Interviewer: The target is a DUF7339 family protein from Lactococcus lactis, possibly just one domain of it: MTPTEFWMKLEIELANDNMTVAHFLRDIKSKGVTTNIWPYRASKDYPPVSLLKIVDKYFTEDEIYEICKLADRTDHENFALTLHPSKECIDRQRMRRRIKRNIN

The starting binder is this nanobody, numbered sequentially rather than by an antibody scheme: QVQLVESGGGSVQAGGSLRLSCAASGYTSGIKAMAWFRQAPGKGDERVAVIYVDFGRTNYADSVKGRFTISQDNAKNTVYLQMNSLKPEDTALYYCASYVQVGPYIIKRNWGQGTQVTVSS

The two are predicted to dock like this:
Amino acid sequence: MTPTEFWMKLEIELANDNMTVAHFLRDIKSKGVTTNIWPYRASKDYPPVSLLKIVDKYFTEDEIYEICKLADRTDHENFALTLHPSKECIDRQRMRRRIKRNIN
Amino acid sequence: QVQLVESGGGSVQAGGSLRLSCAASGYTSGIKAMAWFRQAPGKGDERVAVIYVDFGRTNYADSVKGRFTISQDNAKNTVYLQMNSLKPEDTALYYCASYVQVGPYIIKRNWGQGTQVTVSS
């Protein structure tokens, strides 16, 4: 899932819940998101981990994991580990030591 | 405005199949997703399937996974719901919805009138 797909899907799911983006922004402030997310939405940048933690009801774990892998940032990697601990561990081991080894 | 017209409802025996259609007209270029909902007697609305038209992802309710398939035509103005292995508990009014981008950061949901599906045991 790309950042563009994430933001469009989120807006659709908010509309499905009869929420506007403005209502959603007011709601997430009480859940610890202190950063204005409009710049991320406008630039279609990767969403912050703080947002990913509160929108999980709108996305599958695989979709959230995919976004974290594409972002390839420390806090996204740490969050990806909490979603799929065994898969993330296997992926890190493959990247670090055995890239050229045939592992079927 | 987007107008939605459903067709394909009817009565079938348990284990049978039906294919629903939803034709969209009007401001169709703004459609970002299409969905099928159902309302069974004594129950609230359930979104059974959704297709995100620009990137082609689909999601299904657990109650219909593996039995129902949402699809769209190449022009993305018509969506289908293929319903296989129908059960009596699938009996409901089925209606489609469109999610239309009507401005920056503004998605509006529109409803069809619905088509009745009745599954006899």

How does it sit?

Designer: All structures and binding effects here are predictions, not measurements. The nanobody lies along a target helix: its CDR1 meets M8 and I12, its CDR2 spans E5 to E13, and its framework residue R47 forms a salt bridge with E13. CDR3 covers the target's E11 to N18 and reaches W38 and R41 on another helix.

Interviewer: What does Y99T do in the binder's CDR3?

Designer: Y99 rests against the target's I12 and N16 and hydrogen-bonds to N16. With threonine, the modelled interaction gets much weaker, and no reliable pose emerges. Threonine keeps a hydroxyl but probably lacks the reach and surface of the ring.

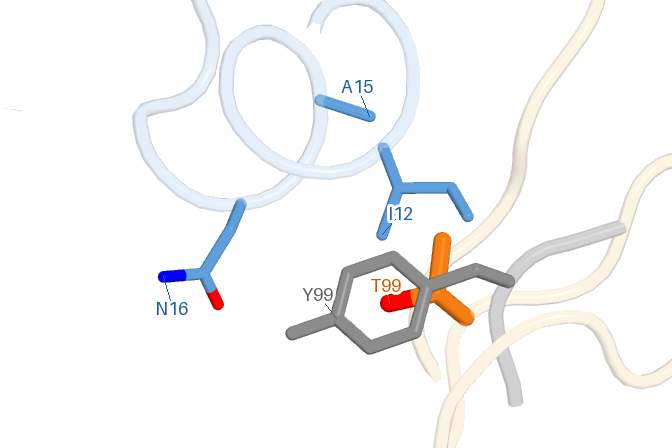
Y99T near the target's I12, A15 and N16, with the old side chain gray, the new one orange and target residues blue. Throughout, dashed lines are the polar contacts of just the one model drawn; the description keeps to bonds found in a majority of the models.

Interviewer: And Y99Q?

Designer: It replaces the same contacts with I12 and N16. Again the modelled interaction is far weaker, and the placement uncertain. Glutamine is longer and can hydrogen-bond, so a polar group alone seems insufficient here.

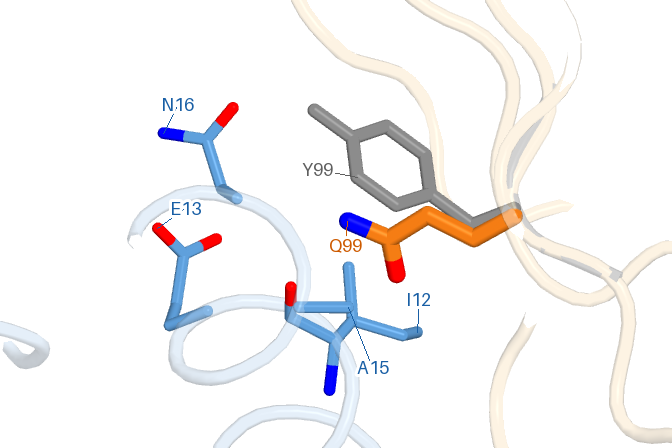
Y99Q overlaid on the earlier pose, near the target's I12, E13, A15 and N16.

Interviewer: What about reversing a CDR2 charge with R57E?

Designer: R57 touches the target's M1 and forms salt bridges with E5 and E66. The modelled interaction stays about the same, so we keep arginine. Glutamate pairs with the target's K9 instead, while sitting near the like-charged E63. This patch offers both charges, which may let one salt bridge stand in for others.

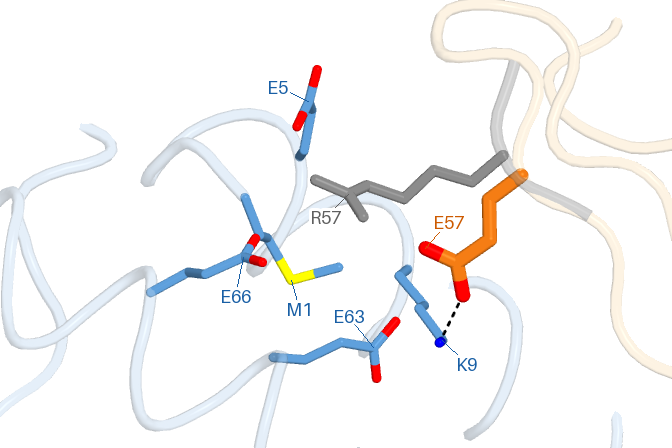
R57E among the target's M1, E5, K9, E63 and E66.

Interviewer: How does a mutant combining N59E, Y99R and Y105T fare?

Designer: N59 grazes the target's K9, Y99 holds I12 and N16, and Y105 leans on W38 and R41. Together, the substitutions greatly weaken the modelled interaction and leave no dependable pose. Losing Y99 is a plausible cause, given the single mutants, but the effects can't be separated.

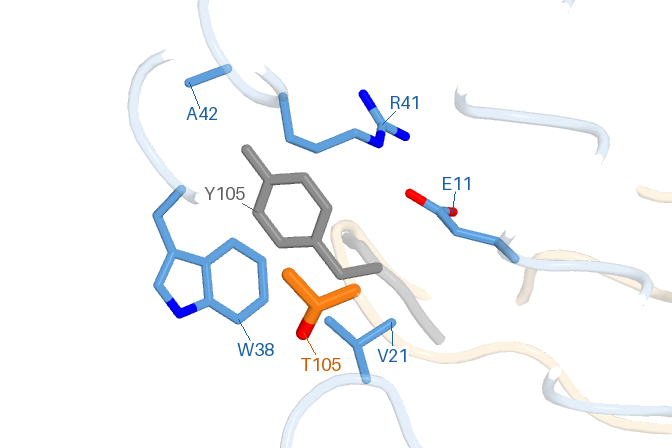
Y105T overlaid on the earlier pose, near the target's E11, V21, W38, R41 and A42.

Interviewer: What happens with Y105F?

Designer: The tyrosine lies against the target's W38 and R41. Removing its hydroxyl makes the modelled interaction stronger, and this becomes the working design. Phenylalanine keeps both contacts, and the binder's K32 now also touches I12. The site may prefer a nonpolar ring, since burying a hydroxyl without a partner is costly.

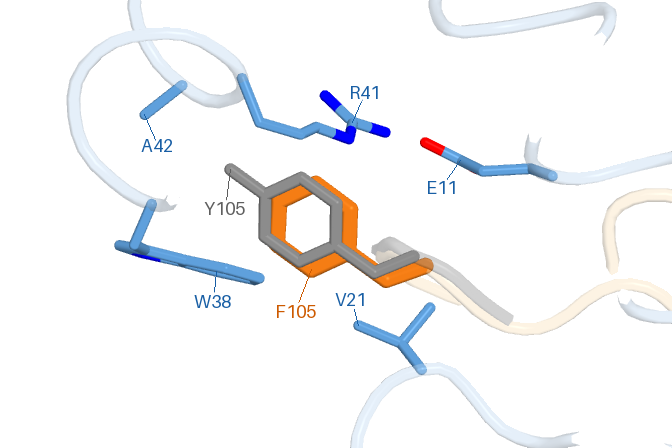
Y105F beside the target's E11, V21, W38, R41 and A42.

Interviewer: Suppose we add K32L, Y99F and R109H.

Designer: K32 meets the target's M8 and I12, Y99 meets I12 and N16, and R109 hydrogen-bonds to N18 and to both the side chain and backbone of N16. This mutant's modelled interaction is much weaker, with no trustworthy pose. Disrupting the bonds around N16 could explain it, though no single substitution can be blamed.

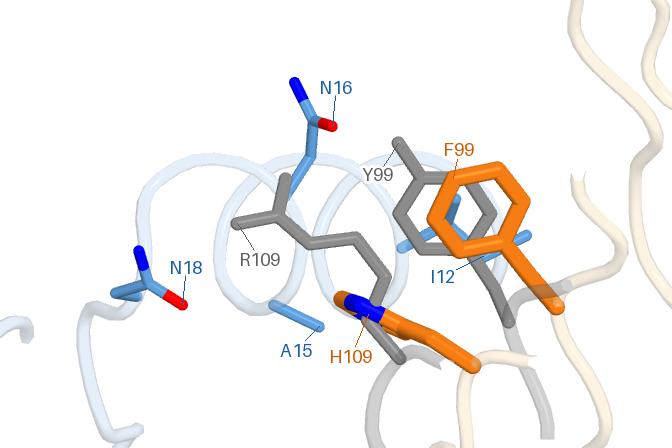
R109H and Y99F near the target's I12, A15, N16 and N18.

Interviewer: And Y52W with R57V and F105Y?

Designer: Y52 lies across the target's K9 and I12 and hydrogen-bonds to E13. In the working design, R57 touches M1 and pairs with E5 and E63, while F105 meets W38 and R41. The modelled interaction weakens sharply, and the binder's position becomes unclear. Tyrosine at 105 is already less favored, but the bulkier tryptophan and lost salt bridges may also contribute.

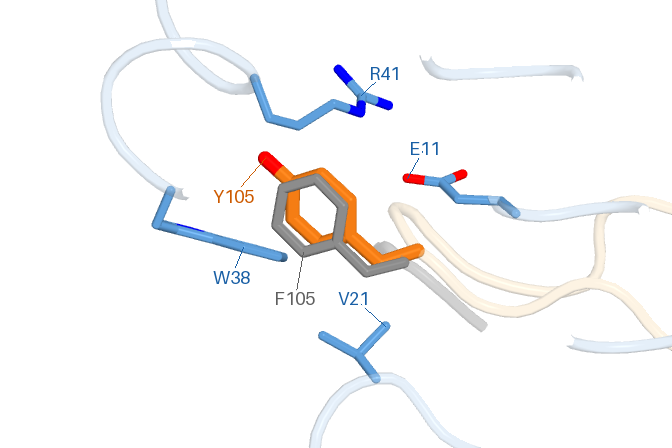
F105Y near the target's E11, V21, W38 and R41.

Interviewer: What does R57Y do by itself?

Designer: It replaces the arginine that touches M1 and pairs with the target's E5 and E63. The modelled interaction gets weaker. Tyrosine still meets M1 and hydrogen-bonds to E63, but the salt bridges go, as does the binder's K32 contact with I12. Since glutamate holds level in the starting design, having some ion pair may matter more than its sign.

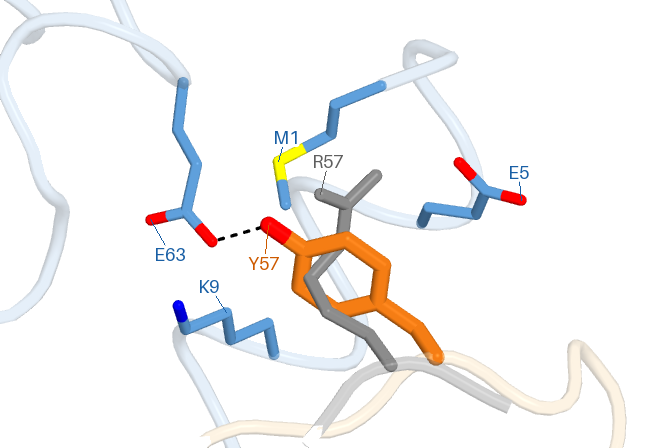
R57Y among the target's M1, E5, K9 and E63.

Interviewer: What about R109A in CDR3?

Designer: R109 supplies hydrogen bonds to the target's N16 and N18. Without it, the modelled interaction is far weaker. Alanine makes no lasting target contact, and the binder's K32 again loses I12. The long, hydrogen-donating arginine probably secures the end of the target helix.

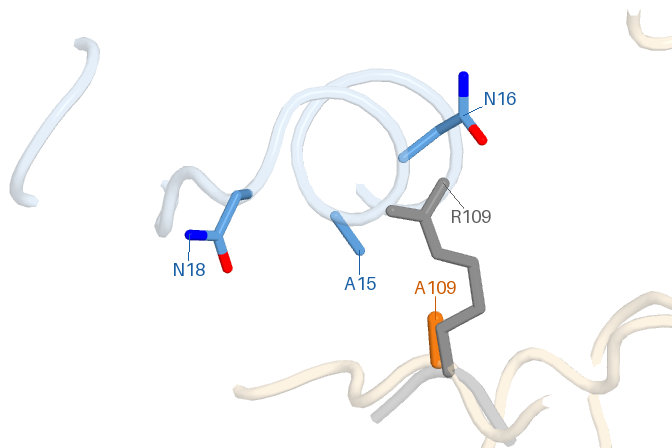
R109A near the target's A15, N16 and N18.

Interviewer: Take Y99T, F105Y and R109T together.

Designer: The original residues contact the target's I12 and N16, W38 and R41, and N16 and N18, respectively. We get a much weaker modelled interaction and no convincing pose. That fits the single substitutions at these positions, although each one's share here is unknown.

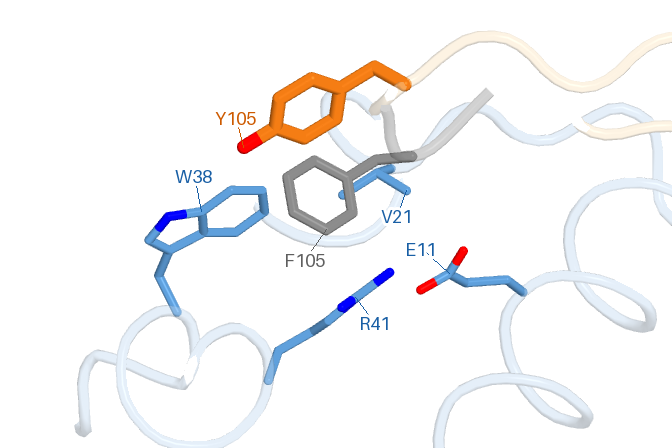
F105Y overlaid on the earlier pose, near the target's E11, V21, W38 and R41.

Interviewer: How about F55K, Q101L and R109S?

Designer: F55 covers the target's E5 and M8, Q101 only brushes M8, and R109 bonds to N16 and N18. The modelled interaction becomes much weaker, with no well-defined placement. Shortening R109 is a likely contributor, judging from alanine, so this says little about the other two.

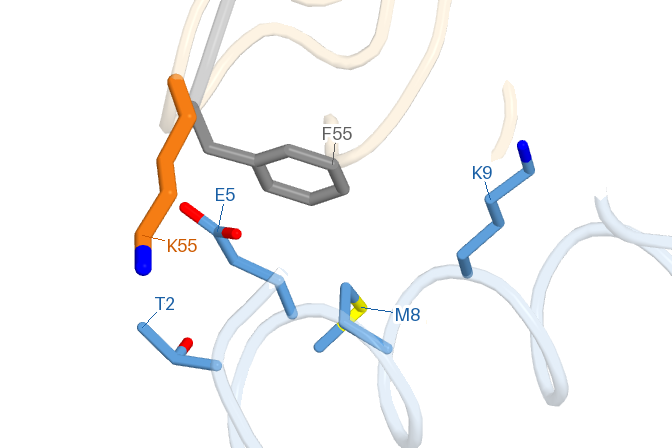
F55K overlaid on the earlier pose, near the target's T2, E5, M8 and K9.

Interviewer: In CDR1, what does A33Y do?

Designer: The methyl group of A33 sits against the target's I12. Tyrosine leaves the modelled interaction far weaker and the pose unresolved. There is probably too little room for a ring.

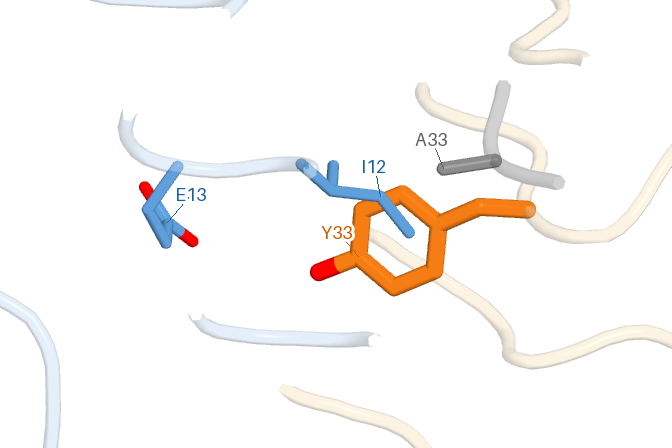
A33Y beside the target's I12 and E13.

Interviewer: And Y52N in CDR2?

Designer: Y52 covers the target's K9 and I12 and bonds to E13. A weaker modelled interaction follows. Asparagine only skims M8 and I12, apparently too short to reach E13. The binder's F55 and R57 gain contacts with T4 and E5, while K32 loses I12; that rearrangement doesn't seem to compensate.

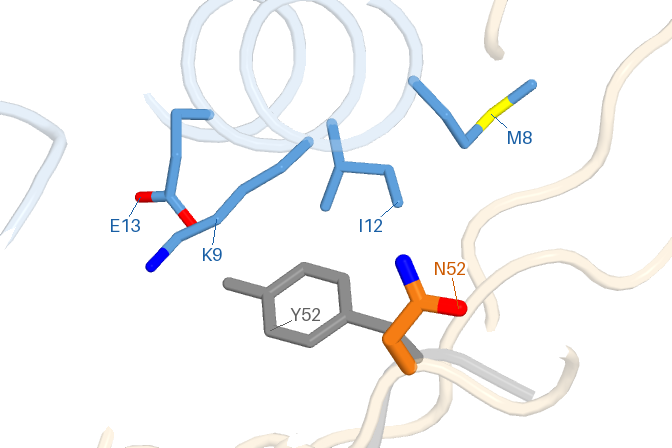
Y52N near the target's M8, K9, I12 and E13.

Interviewer: What about A33D?

Designer: This also replaces the methyl against the target's I12. The modelled interaction weakens greatly, and no pose is reliable. Aspartate adds bulk and charge beside a hydrophobic residue. Taken with tyrosine, it suggests a snug, nonpolar spot.

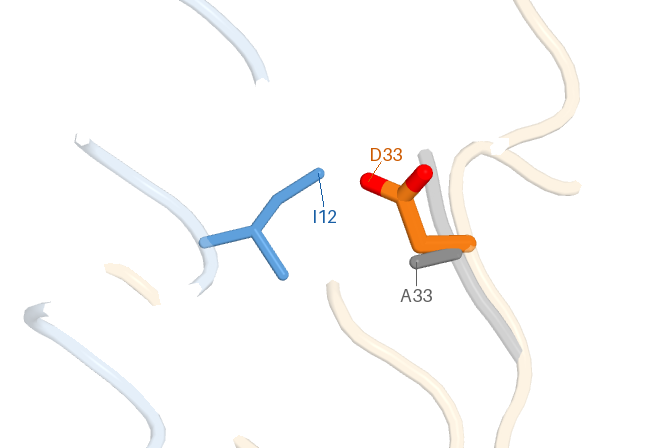
A33D overlaid on the earlier pose, beside the target's I12.

Interviewer: What does P104M change in CDR3?

Designer: P104 has no consistent target contact. With methionine the modelled interaction gets stronger, so it joins F105 in the working design. M104 lies against the target's W38, R41 and A42. The binder's F105 gains contact with W7, and both its backbone and Q101 hydrogen-bond to E11. K32 loses I12, and R109 loses its bond to the N16 backbone. Added hydrophobic contact probably helps, and removing proline may let the loop settle differently.

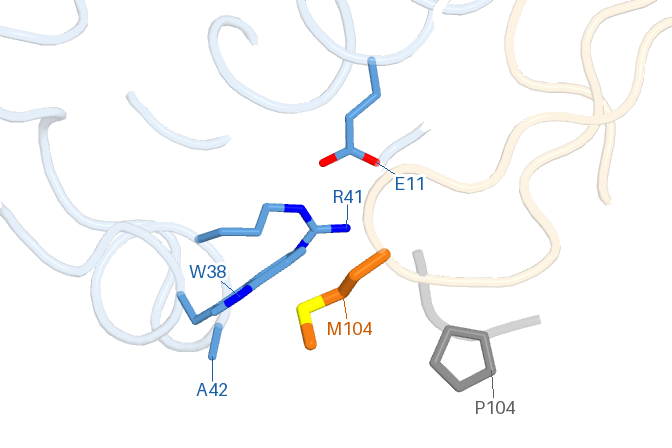
P104M near the target's E11, W38, R41 and A42, with the old binder overlaid on the new pose.

Interviewer: And K32A, F55N and I106S on that background?

Designer: K32 touches the target's M8, F55 covers E5 and M8, and I106 has no stable contact. This mutant strengthens the modelled interaction, and all three substitutions carry forward. A32 keeps M8, N55 keeps E5, and S106 brushes E11. However, the binder's D54 comes near the like-charged E5, and R57 loses its salt bridge to E5. The contacts don't explain the gain, and no substitution can take individual credit.

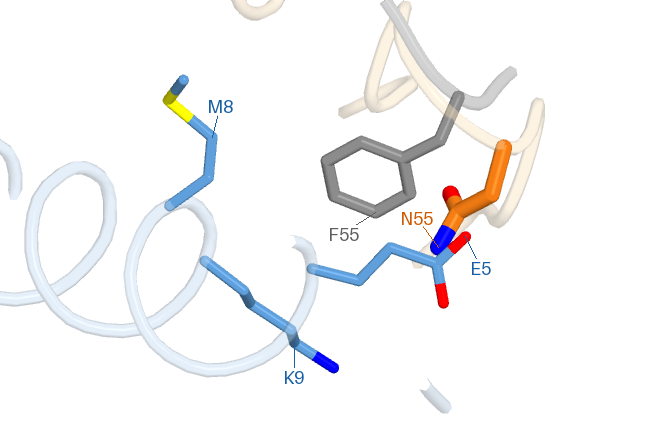
F55N near the target's E5, M8 and K9.

Interviewer: Which design comes out best overall?

Designer: That mutant, carrying K32A, F55N, P104M, Y105F and I106S. It has a confidently predicted interface and a much stronger modelled interaction than the start: QVQLVESGGGSVQAGGSLRLSCAASGYTSGIAAMAWFRQAPGKGDERVAVIYVDNGRTNYADSVKGRFTISQDNAKNTVYLQMNSLKPEDTALYYCASYVQVGMFSIKRNWGQGTQVTVSS

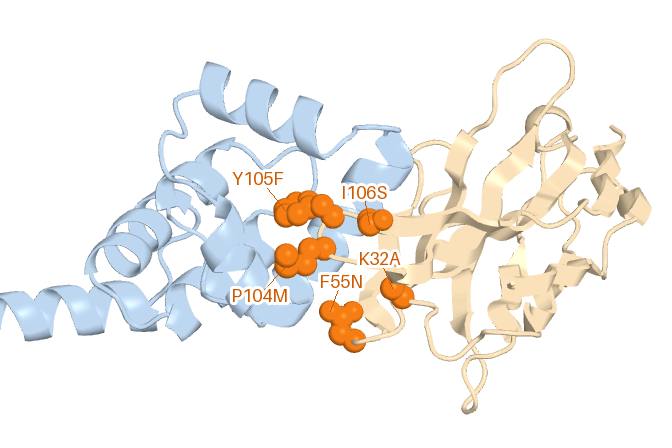
The final complex, with the target pale blue, the binder pale orange and side chains that differ from the start as orange spheres.

Interviewer: So what does this target want from a binder?

Designer: The predictions favor close coverage of the target's I12: a small alanine at binder position 33, plus tyrosines at 52 and 99 that also hydrogen-bond to E13 and N16. They favor a long hydrogen-bond donor at 109, where arginine ends up bonding to N18.

Around the target's W38 and R41, they favor nonpolar side chains: methionine at binder position 104 and phenylalanine at 105, whose ring in the final model also meets W7, E11, L14, V21 and F24. Position 57 appears to suit a charged residue with a salt-bridge partner, while 32, 55 and 106 accept smaller residues, at least together.

The predictions argue against bulk or charge at 33, smaller polar replacements at 52 or 99, a hydroxyl on the ring at 105, and cutting 109 short.